# Side-chain replacements in a minibinder for a GNAT acetyltransferase

The target is a GNAT family N-acetyltransferase from Cardiobacterium.

Target sequence: MADLTYRTMTAADILAALALWRSIPGLALDAADEPAALAAFLERNPELSEVALANGNIIATLLCGEDGRRATFYHLAVAEHWRGHGIAHHLLTRAENRLRARGITKMRLLVLGDNALGNAYWPKQGWRQQTELNYYSKSLI

Starting binder sequence: MSRAALELLQFLESAPDYFVRRPDDFEDLLEQQAGNGIGRKLLEIFRRARREGKDKLAAAKVVYFEAFSDPEILEFLRRNR

Predicted structure:
Amino acid sequence: MADLTYRTMTAADILAALALWRSIPGLALDAADEPAALAAFLERNPELSEVALANGNIIATLLCGEDGRRATFYHLAVAEHWRGHGIAHHLLTRAENRLRARGITKMRLLVLGDNALGNAYWPKQGWRQQTELNYYSKSLI
Amino acid sequence: MSRAALELLQFLESAPDYFVRRPDDFEDLLEQQAGNGIGRKLLEIFRRARREGKDKLAAAKVVYFEAFSDPEILEFLRRNR
């Protein structure tokens, strides 16, 4: 029986989180995921990001930030062996409770269009796809 | 030295002000990385500075100074850049 624990993510977890993310097919990493950038993100968003551990090893993550208007989730990731155990739900519940305590009333995330598992998962969790919006981005570099 | 050791050193090199300002996070990182020789070495330097009476901020500064002036560490980083 694995010993599952949950806690907020700190900069001490960054290298293990990156190792997990690299192990998940299709999970995109960019400059925002460099270790120093993640440390700055966690400093800007204290006590919102979550990790799950099995026997002391990180097996799931959820990054969360908020700008006073809305929260955004990134990198909800569960190690393949640990999927189907309710871990993602538990991470989300923990983050949602912290967001409510901050007075944040709306959360958002993006799922790649070809991510069949993700696009099936979120509606089952009560999330609504925002089909009336387009997502636009522009690089500042 | 291992890939884990390289990643630890590169992380510390990229965020020195963060870890000096947050020595609890630094100590936690070193404890999580103590399974490799570099992590173990840096954790011992930190704890030695603490036993010598330095506070956590000063101990973190000692680790940074000793790590990034250690000839073996510098050569390891040079070979893997």
């Amino acid at each position: 029986m694995a010993d599952l624990t949950y806690r907020t993510m700190t900069a001490a977890d960054i290298l293990a989180a990156l190792a997990l993310w690299r192990s998940i097919p299709g999970l995109a990493l960019d400059a925002a995921d460099e270790p120093a950038a993640l440390a700055a993100f966690l400093e800007r968003n204290p006590e919102l990001s979550e990790v799950a551990l099995a026997n002391g090893n990180i097996i799931a993550t959820l990054l969360c930030g908020e700008d006073g208007r809305r929260a955004t989730f990134y990198h909800l990731a569960v190690a393949e062996h640990w999927r189907g155990h309710g871990i993602a739900h538990h991470l989300l519940t923990r983050a949602e409770n912290r967001l409510r305590a901050r007075g944040i009333t709306k959360m958002r995330l993006l799922v790649l269009g070809d991510n069949a598992l993700g696009n099936a998962y979120w509606p089952k969790q009560g999330w609504r796809q925002q089909t009336e919006l387009n997502y636009y981005s522009k690089s500042l570099i | 030295m291992s890939r884990a050791a390289l990643e630890l050193l590169q992380f510390l090199e990229s965020a020195p002000d963060y870890f000096v300002r947050r020595p609890d996070d630094f100590e936690d990182l070193l404890e999580q990385q103590a399974g490799n020789g570099i992590g173990r070495k840096l954790l011992e330097i930190f704890r030695r500075a603490r036993r010598e009476g330095k506070d956590k901020l000063a101990a973190a500064k000692v680790v940074y100074f000793e790590a990034f002036s250690d000839p073996e560490i510098l050569e390891f980083l040079r070979r893997n850049r």

Every structure and every effect on binding described here is a computer prediction, not a measurement.

## Step 1: Y18F, R21Y and L29D

In the starting design, the initial baseline, binder Y18 rests against target A11, A39 and E43. Its neighbor in helix 2, R21, forms a salt bridge with target E43, while L29 in helix 3 covers target A12 and L15.

The variant comes out far behind in the prediction, with no reliable bound arrangement. Losing the salt bridge or placing a carboxylate against nonpolar side chains could each be costly, but the effects cannot be separated.

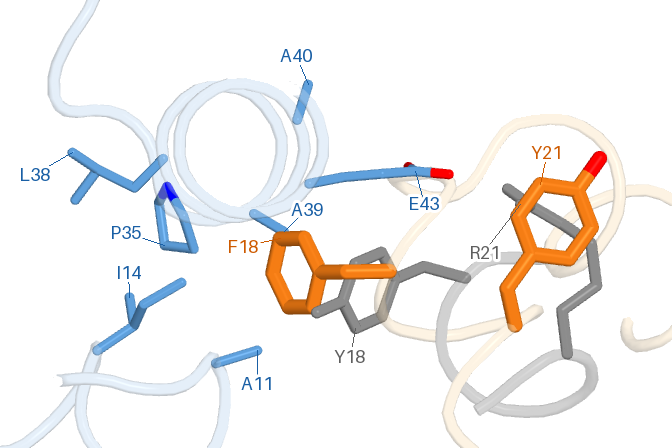
Y18F and R21Y overlaid on the baseline pose near target A11, A39 and E43, with old side chains gray, new ones orange and target residues blue. Throughout, dashed lines are the polar contacts of just the one model drawn; the description keeps to bonds found in a majority of the models.

## Step 2: F11Y

Binder F11, in helix 1, lies against the nonpolar target residues I14, L15 and P35. Adding a hydroxyl to its ring is predicted to be very harmful, and the binder's placement becomes uncertain. These surroundings probably compensate poorly for taking a polar group out of water.

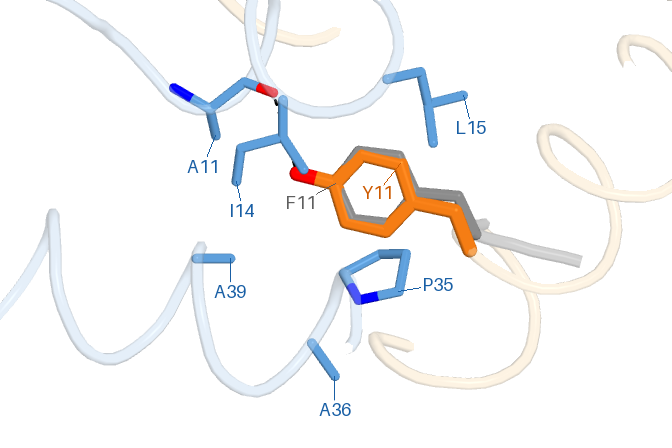
F11Y with target I14, L15 and P35.

## Step 3: E7H, S14A and R21P

Binder E7 in helix 1 pairs with target R22, S14 grazes target A36, and R21 pairs with target E43. The replacements together rank far worse and yield no dependable complex. They remove charged partners on both sides of the site and put proline in a helix, though any of the changes might be responsible.

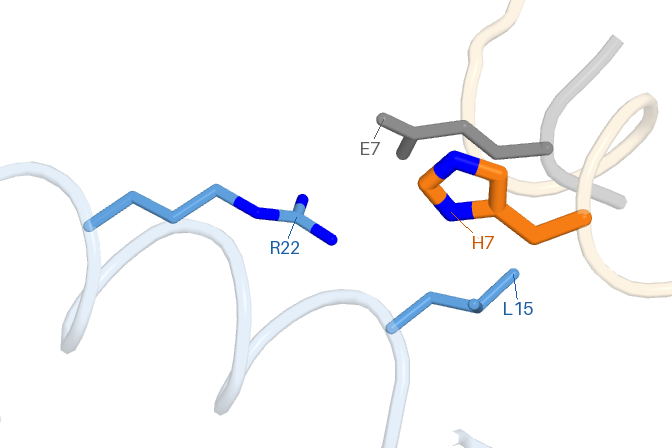
E7H superimposed on the baseline pose, beside target L15 and R22.

## Step 4: F19L

Binder F19, in helix 2, contacts target A11. With leucine here, the design falls far behind in the prediction and has no well-defined docking position. That modest contact hardly explains so large a loss; the ring may also support the binder's own fold.

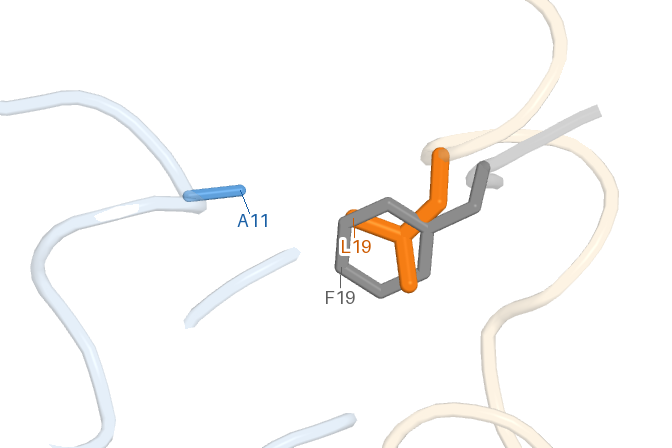
F19L next to target A11.

## Step 5: E7D, L29F and Q33W

This step shortens binder E7, the partner of target R22, and enlarges two helix 3 residues: L29, on target A12 and L15, and Q33, on target L15. The result ranks far worse, and its binding mode is unresolved. Crowding around target L15 is plausible, as is an acid too short for its salt bridge.

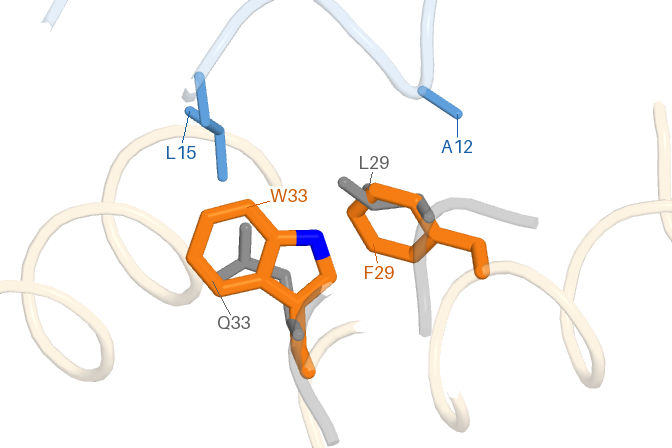
L29F and Q33W with target A12 and L15.

## Step 6: Q33V

Here binder Q33, which leans on target L15, is replaced alone. The prediction puts the variant far behind, without a trustworthy pose. Although valine is more hydrophobic, it has less reach and suits helices less well, so glutamine may offer the better shape.

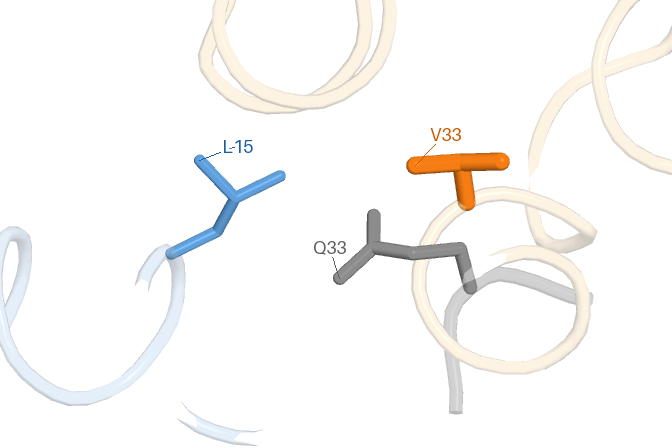
Q33V laid onto the baseline pose at target L15.

## Step 7: F11V

A small branched side chain takes the place of binder F11 against target I14, L15 and P35. The variant ranks worse, and no convincing complex emerges. Valine presumably cannot span the surface that the ring covers.

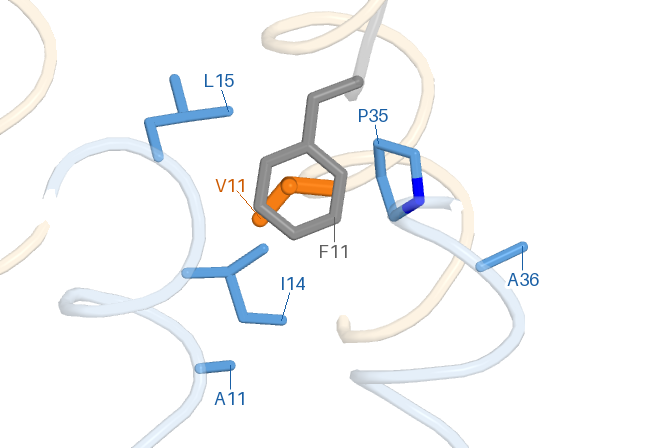
F11V among target I14, L15 and P35.

## Step 8: D25I, Q32N and L57R

In binder helix 3, D25 only brushes target T10, A11 and A12, while Q32 contacts target A12 and hydrogen-bonds to target D13. Binder L57, in helix 5, has no lasting contact with the target.

The combination comes out ahead in the prediction, and all three replacements enter the baseline. Binder I25 now sits against target A11 and A12, N32 hydrogen-bonds to the backbone of target A12, and R57 stays off the interface. Exposed alanine methyl groups should suit isoleucine better than aspartate, but no single replacement can be given the credit.

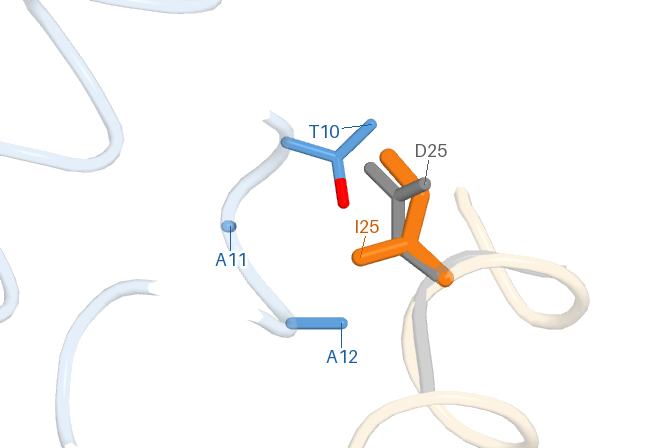
D25I beside target T10, A11 and A12.

## Step 9: A15R

Binder A15 lies in a loop and makes no steady contact with the target. Arginine here is predicted to be harmful, even though it reaches target A36 and forms a salt bridge with target E43. The new contacts do not explain the loss. Possibly the arginine competes with binder R21 for the same acid.

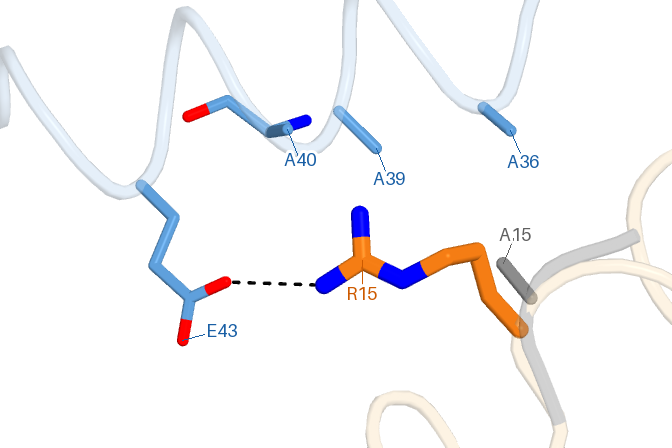
A15R with target A36, A39, A40 and E43.

## Step 10: F11K

In the current baseline, binder F11 touches target A39 as well as I14, L15 and P35. Lysine in its place ranks far worse and leaves the pose in doubt. A flexible, charged chain is probably a poor substitute for a rigid ring on this nonpolar patch.

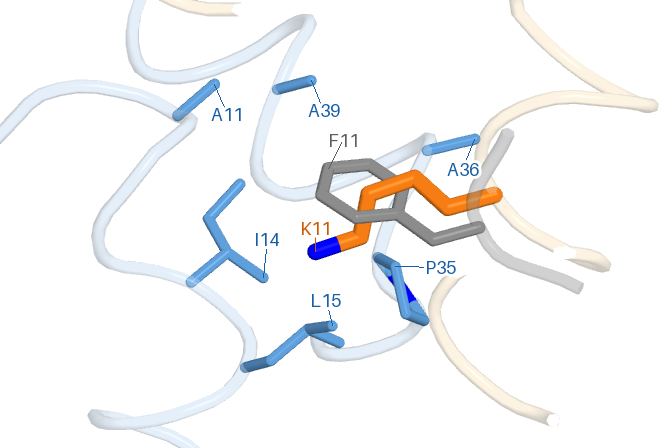
F11K overlaid on the baseline pose near target I14, L15, P35 and A39.

## Step 11: F11L

Leucine offers a sizable nonpolar alternative to binder F11 on target I14, L15, P35 and A39. The prediction places it far behind, with no credible bound structure. Taken with valine, this suggests that hydrophobicity alone is insufficient and that the ring's breadth and flatness matter.

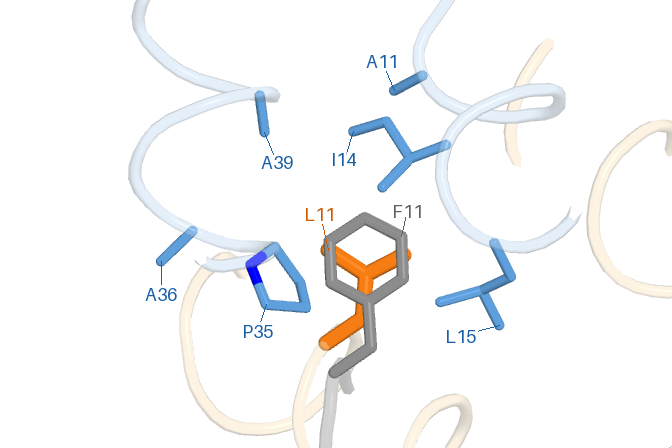
F11L facing target I14, L15, P35 and A39.

## Step 12: L8Y

Binder L8, in helix 1, contacts target L15. Tyrosine is predicted to be harmless, ranking about level with the baseline, which keeps leucine. The new ring meets the same target residue, suggesting that this position has room for different large side chains.

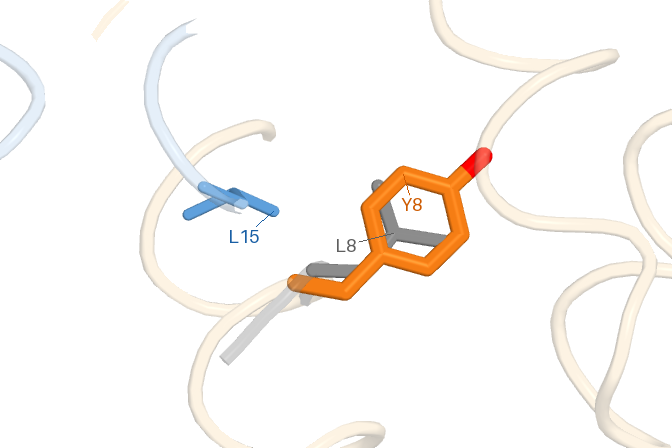
L8Y against target L15.

## Step 13: F76A

Binder F76 belongs to helix 6 and has no persistent contact with the target. Trimming it to alanine ranks better, and the replacement joins the baseline. The alanine makes no steady target contact either, so the interface offers no direct explanation. An effect on how the binder's helices settle together is possible.

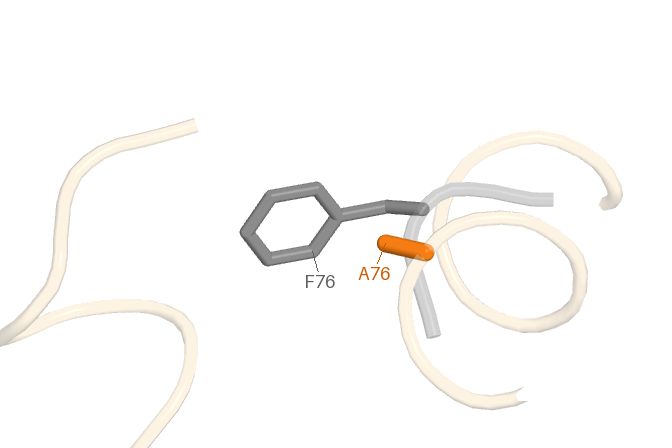
F76A, with no target residue near enough to be drawn.

## Step 14: F11Y, K41A and V62T

Binder F11, on target I14, L15, P35 and A39, is replaced along with K41 in helix 4 and V62 in helix 5, both off the interface. This variant comes out behind in the prediction.

Binder Y11 retains target I14, L15 and P35 and hydrogen-bonds to the backbone of target A11, but loses target A39. The other new residues make no steady contact. The hydrogen bond may not repay the cost of burying a hydroxyl and shifting the ring.

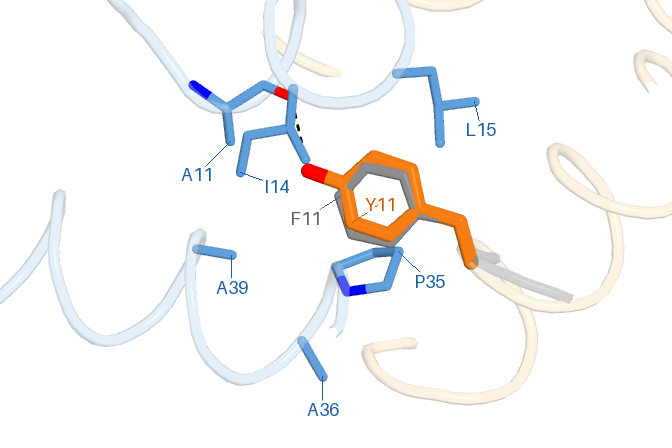
F11Y with target A11, I14, L15, P35 and A39.

## Step 15: F11Y

Tyrosine is now the only change to the baseline, again replacing the binder ring that covers target I14, L15, P35 and A39. It ranks far worse and gives no reliable pose. As in step 2, the hydroxyl by itself appears sufficient to upset the fit.

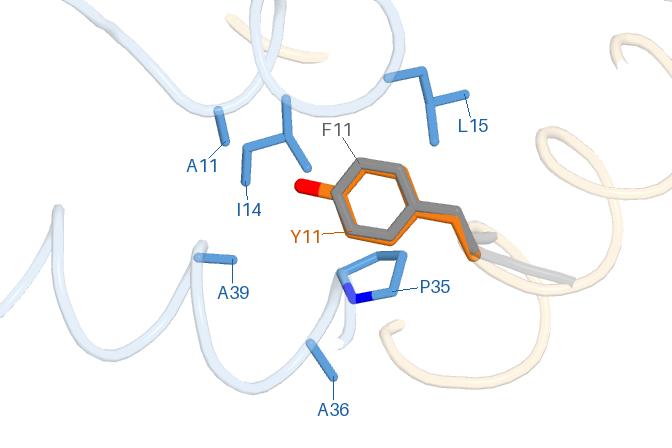
F11Y superimposed on the baseline pose near target I14, L15, P35 and A39.

## Step 16: F11Y, E31K and K41A

The same replacement on the target's nonpolar patch is accompanied by changes at binder E31 in helix 3 and K41, neither of which steadily touches the target. The set is predicted to be harmful. Binder Y11 again bonds to the backbone of target A11 and gives up target A39, while K31 and A41 remain off the interface. The contacts do not show why the loss is smaller than with tyrosine alone.

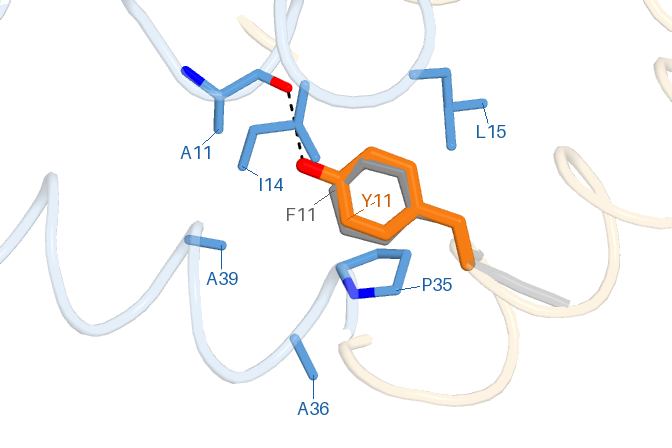
F11Y amid target A11, I14, L15 and P35.

## Step 17: A4E, F11Y and L12M

All of these replacements fall in binder helix 1, where F11 occupies the nonpolar patch and A4 and L12 lack stable target contacts. The variant ranks worse. Binder Y11 repeats its backbone hydrogen bond to target A11 without touching target A39, and E4 and M12 add no steady contact. Tyrosine is the likely liability, since it trails phenylalanine in every setting tried.

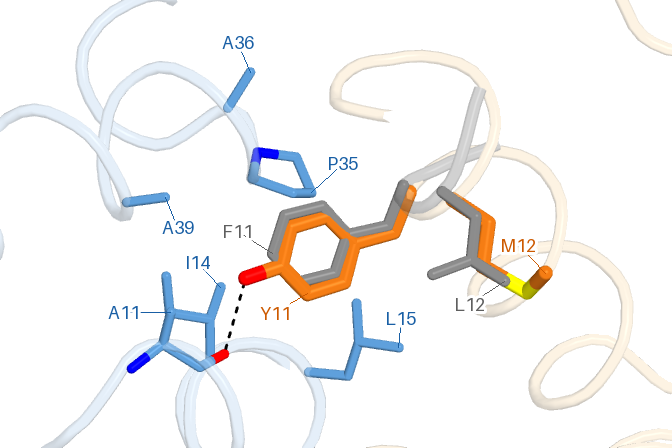
F11Y and L12M, shown with target A11, I14, L15 and P35.

## Step 18: E13R, I25S and L74R

Binder I25 covers target A11 and A12, whereas E13 in helix 1 and L74 in helix 6 have no regular target partner. Replacing them together leaves the design far behind in the prediction.

Binder S25 only skims target A12, and neither new arginine engages the target. Elsewhere, binder Y18 gains target A39, F19 gains target A11, and binder R22 forms a salt bridge with target E43. Lost nonpolar cover at position 25 would agree with step 8, although the arginines could also disturb the binder.

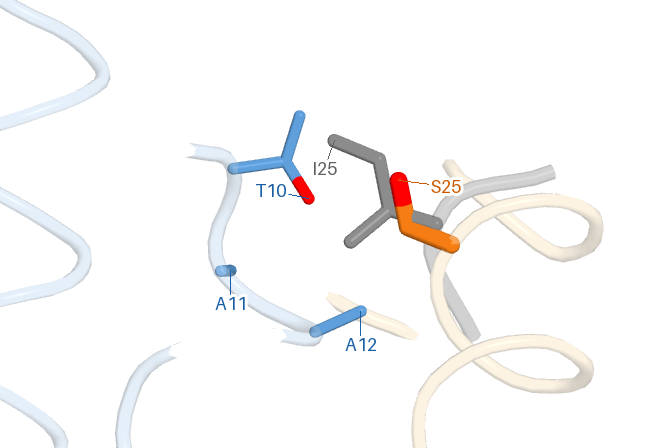
I25S near target T10, A11 and A12.

## Step 19: Y18Q

Binder Y18 lies against target A11 and E43 in the baseline. Glutamine is predicted to be very harmful. It contacts target A39 instead, while binder F19 picks up target A11. The smaller polar side chain probably cannot reproduce the broad surface that tyrosine presents.

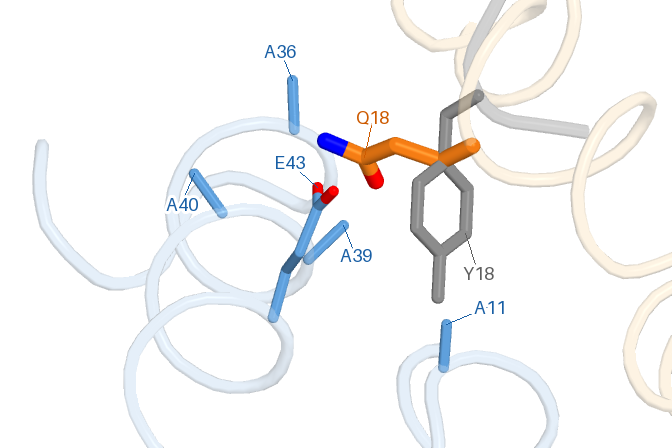
Y18Q with target A11, A39 and E43.

## What the target asks of a binder

The best design is the baseline from step 13, carrying D25I, Q32N, L57R and F76A. It ranks far better than the start, and its interface is predicted with confidence.

Final binder sequence: MSRAALELLQFLESAPDYFVRRPDIFEDLLENQAGNGIGRKLLEIFRRARREGKDKRAAAKVVYFEAFSDPEILEALRRNR

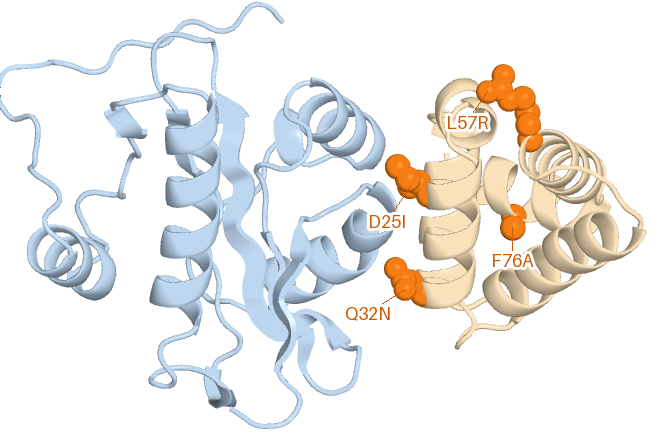
The whole final complex, with the target pale blue, the binder pale orange and side chains that differ from the start as orange spheres.

The predictions favor phenylalanine at binder position 11, covering target I14, L15, P35 and A39, over every alternative tried. They also favor keeping binder Y18 against target A11 and E43, and F19 beside it, although F19 has no steady target contact in the final model. Target L15 is met by binder Q33, where valine fares badly, and by position 8, which accepts leucine or tyrosine.

Around target A11 and A12, the preferred design supplies nonpolar I25 and L29, with N32 hydrogen-bonding to the backbone of target A12. It also retains salt bridges from binder E7 to target R22 and from binder R21 to target E43. Support for these five binder positions is less direct, because they change only in combinations.

The predictions argue against shrinking the aromatic side chains at binder positions 11, 18 and 19, adding polarity at 11, or placing arginine at 15. A new hydrogen bond or salt bridge does not guarantee better predicted binding, and a replacement away from the interface, such as F76A, can improve it.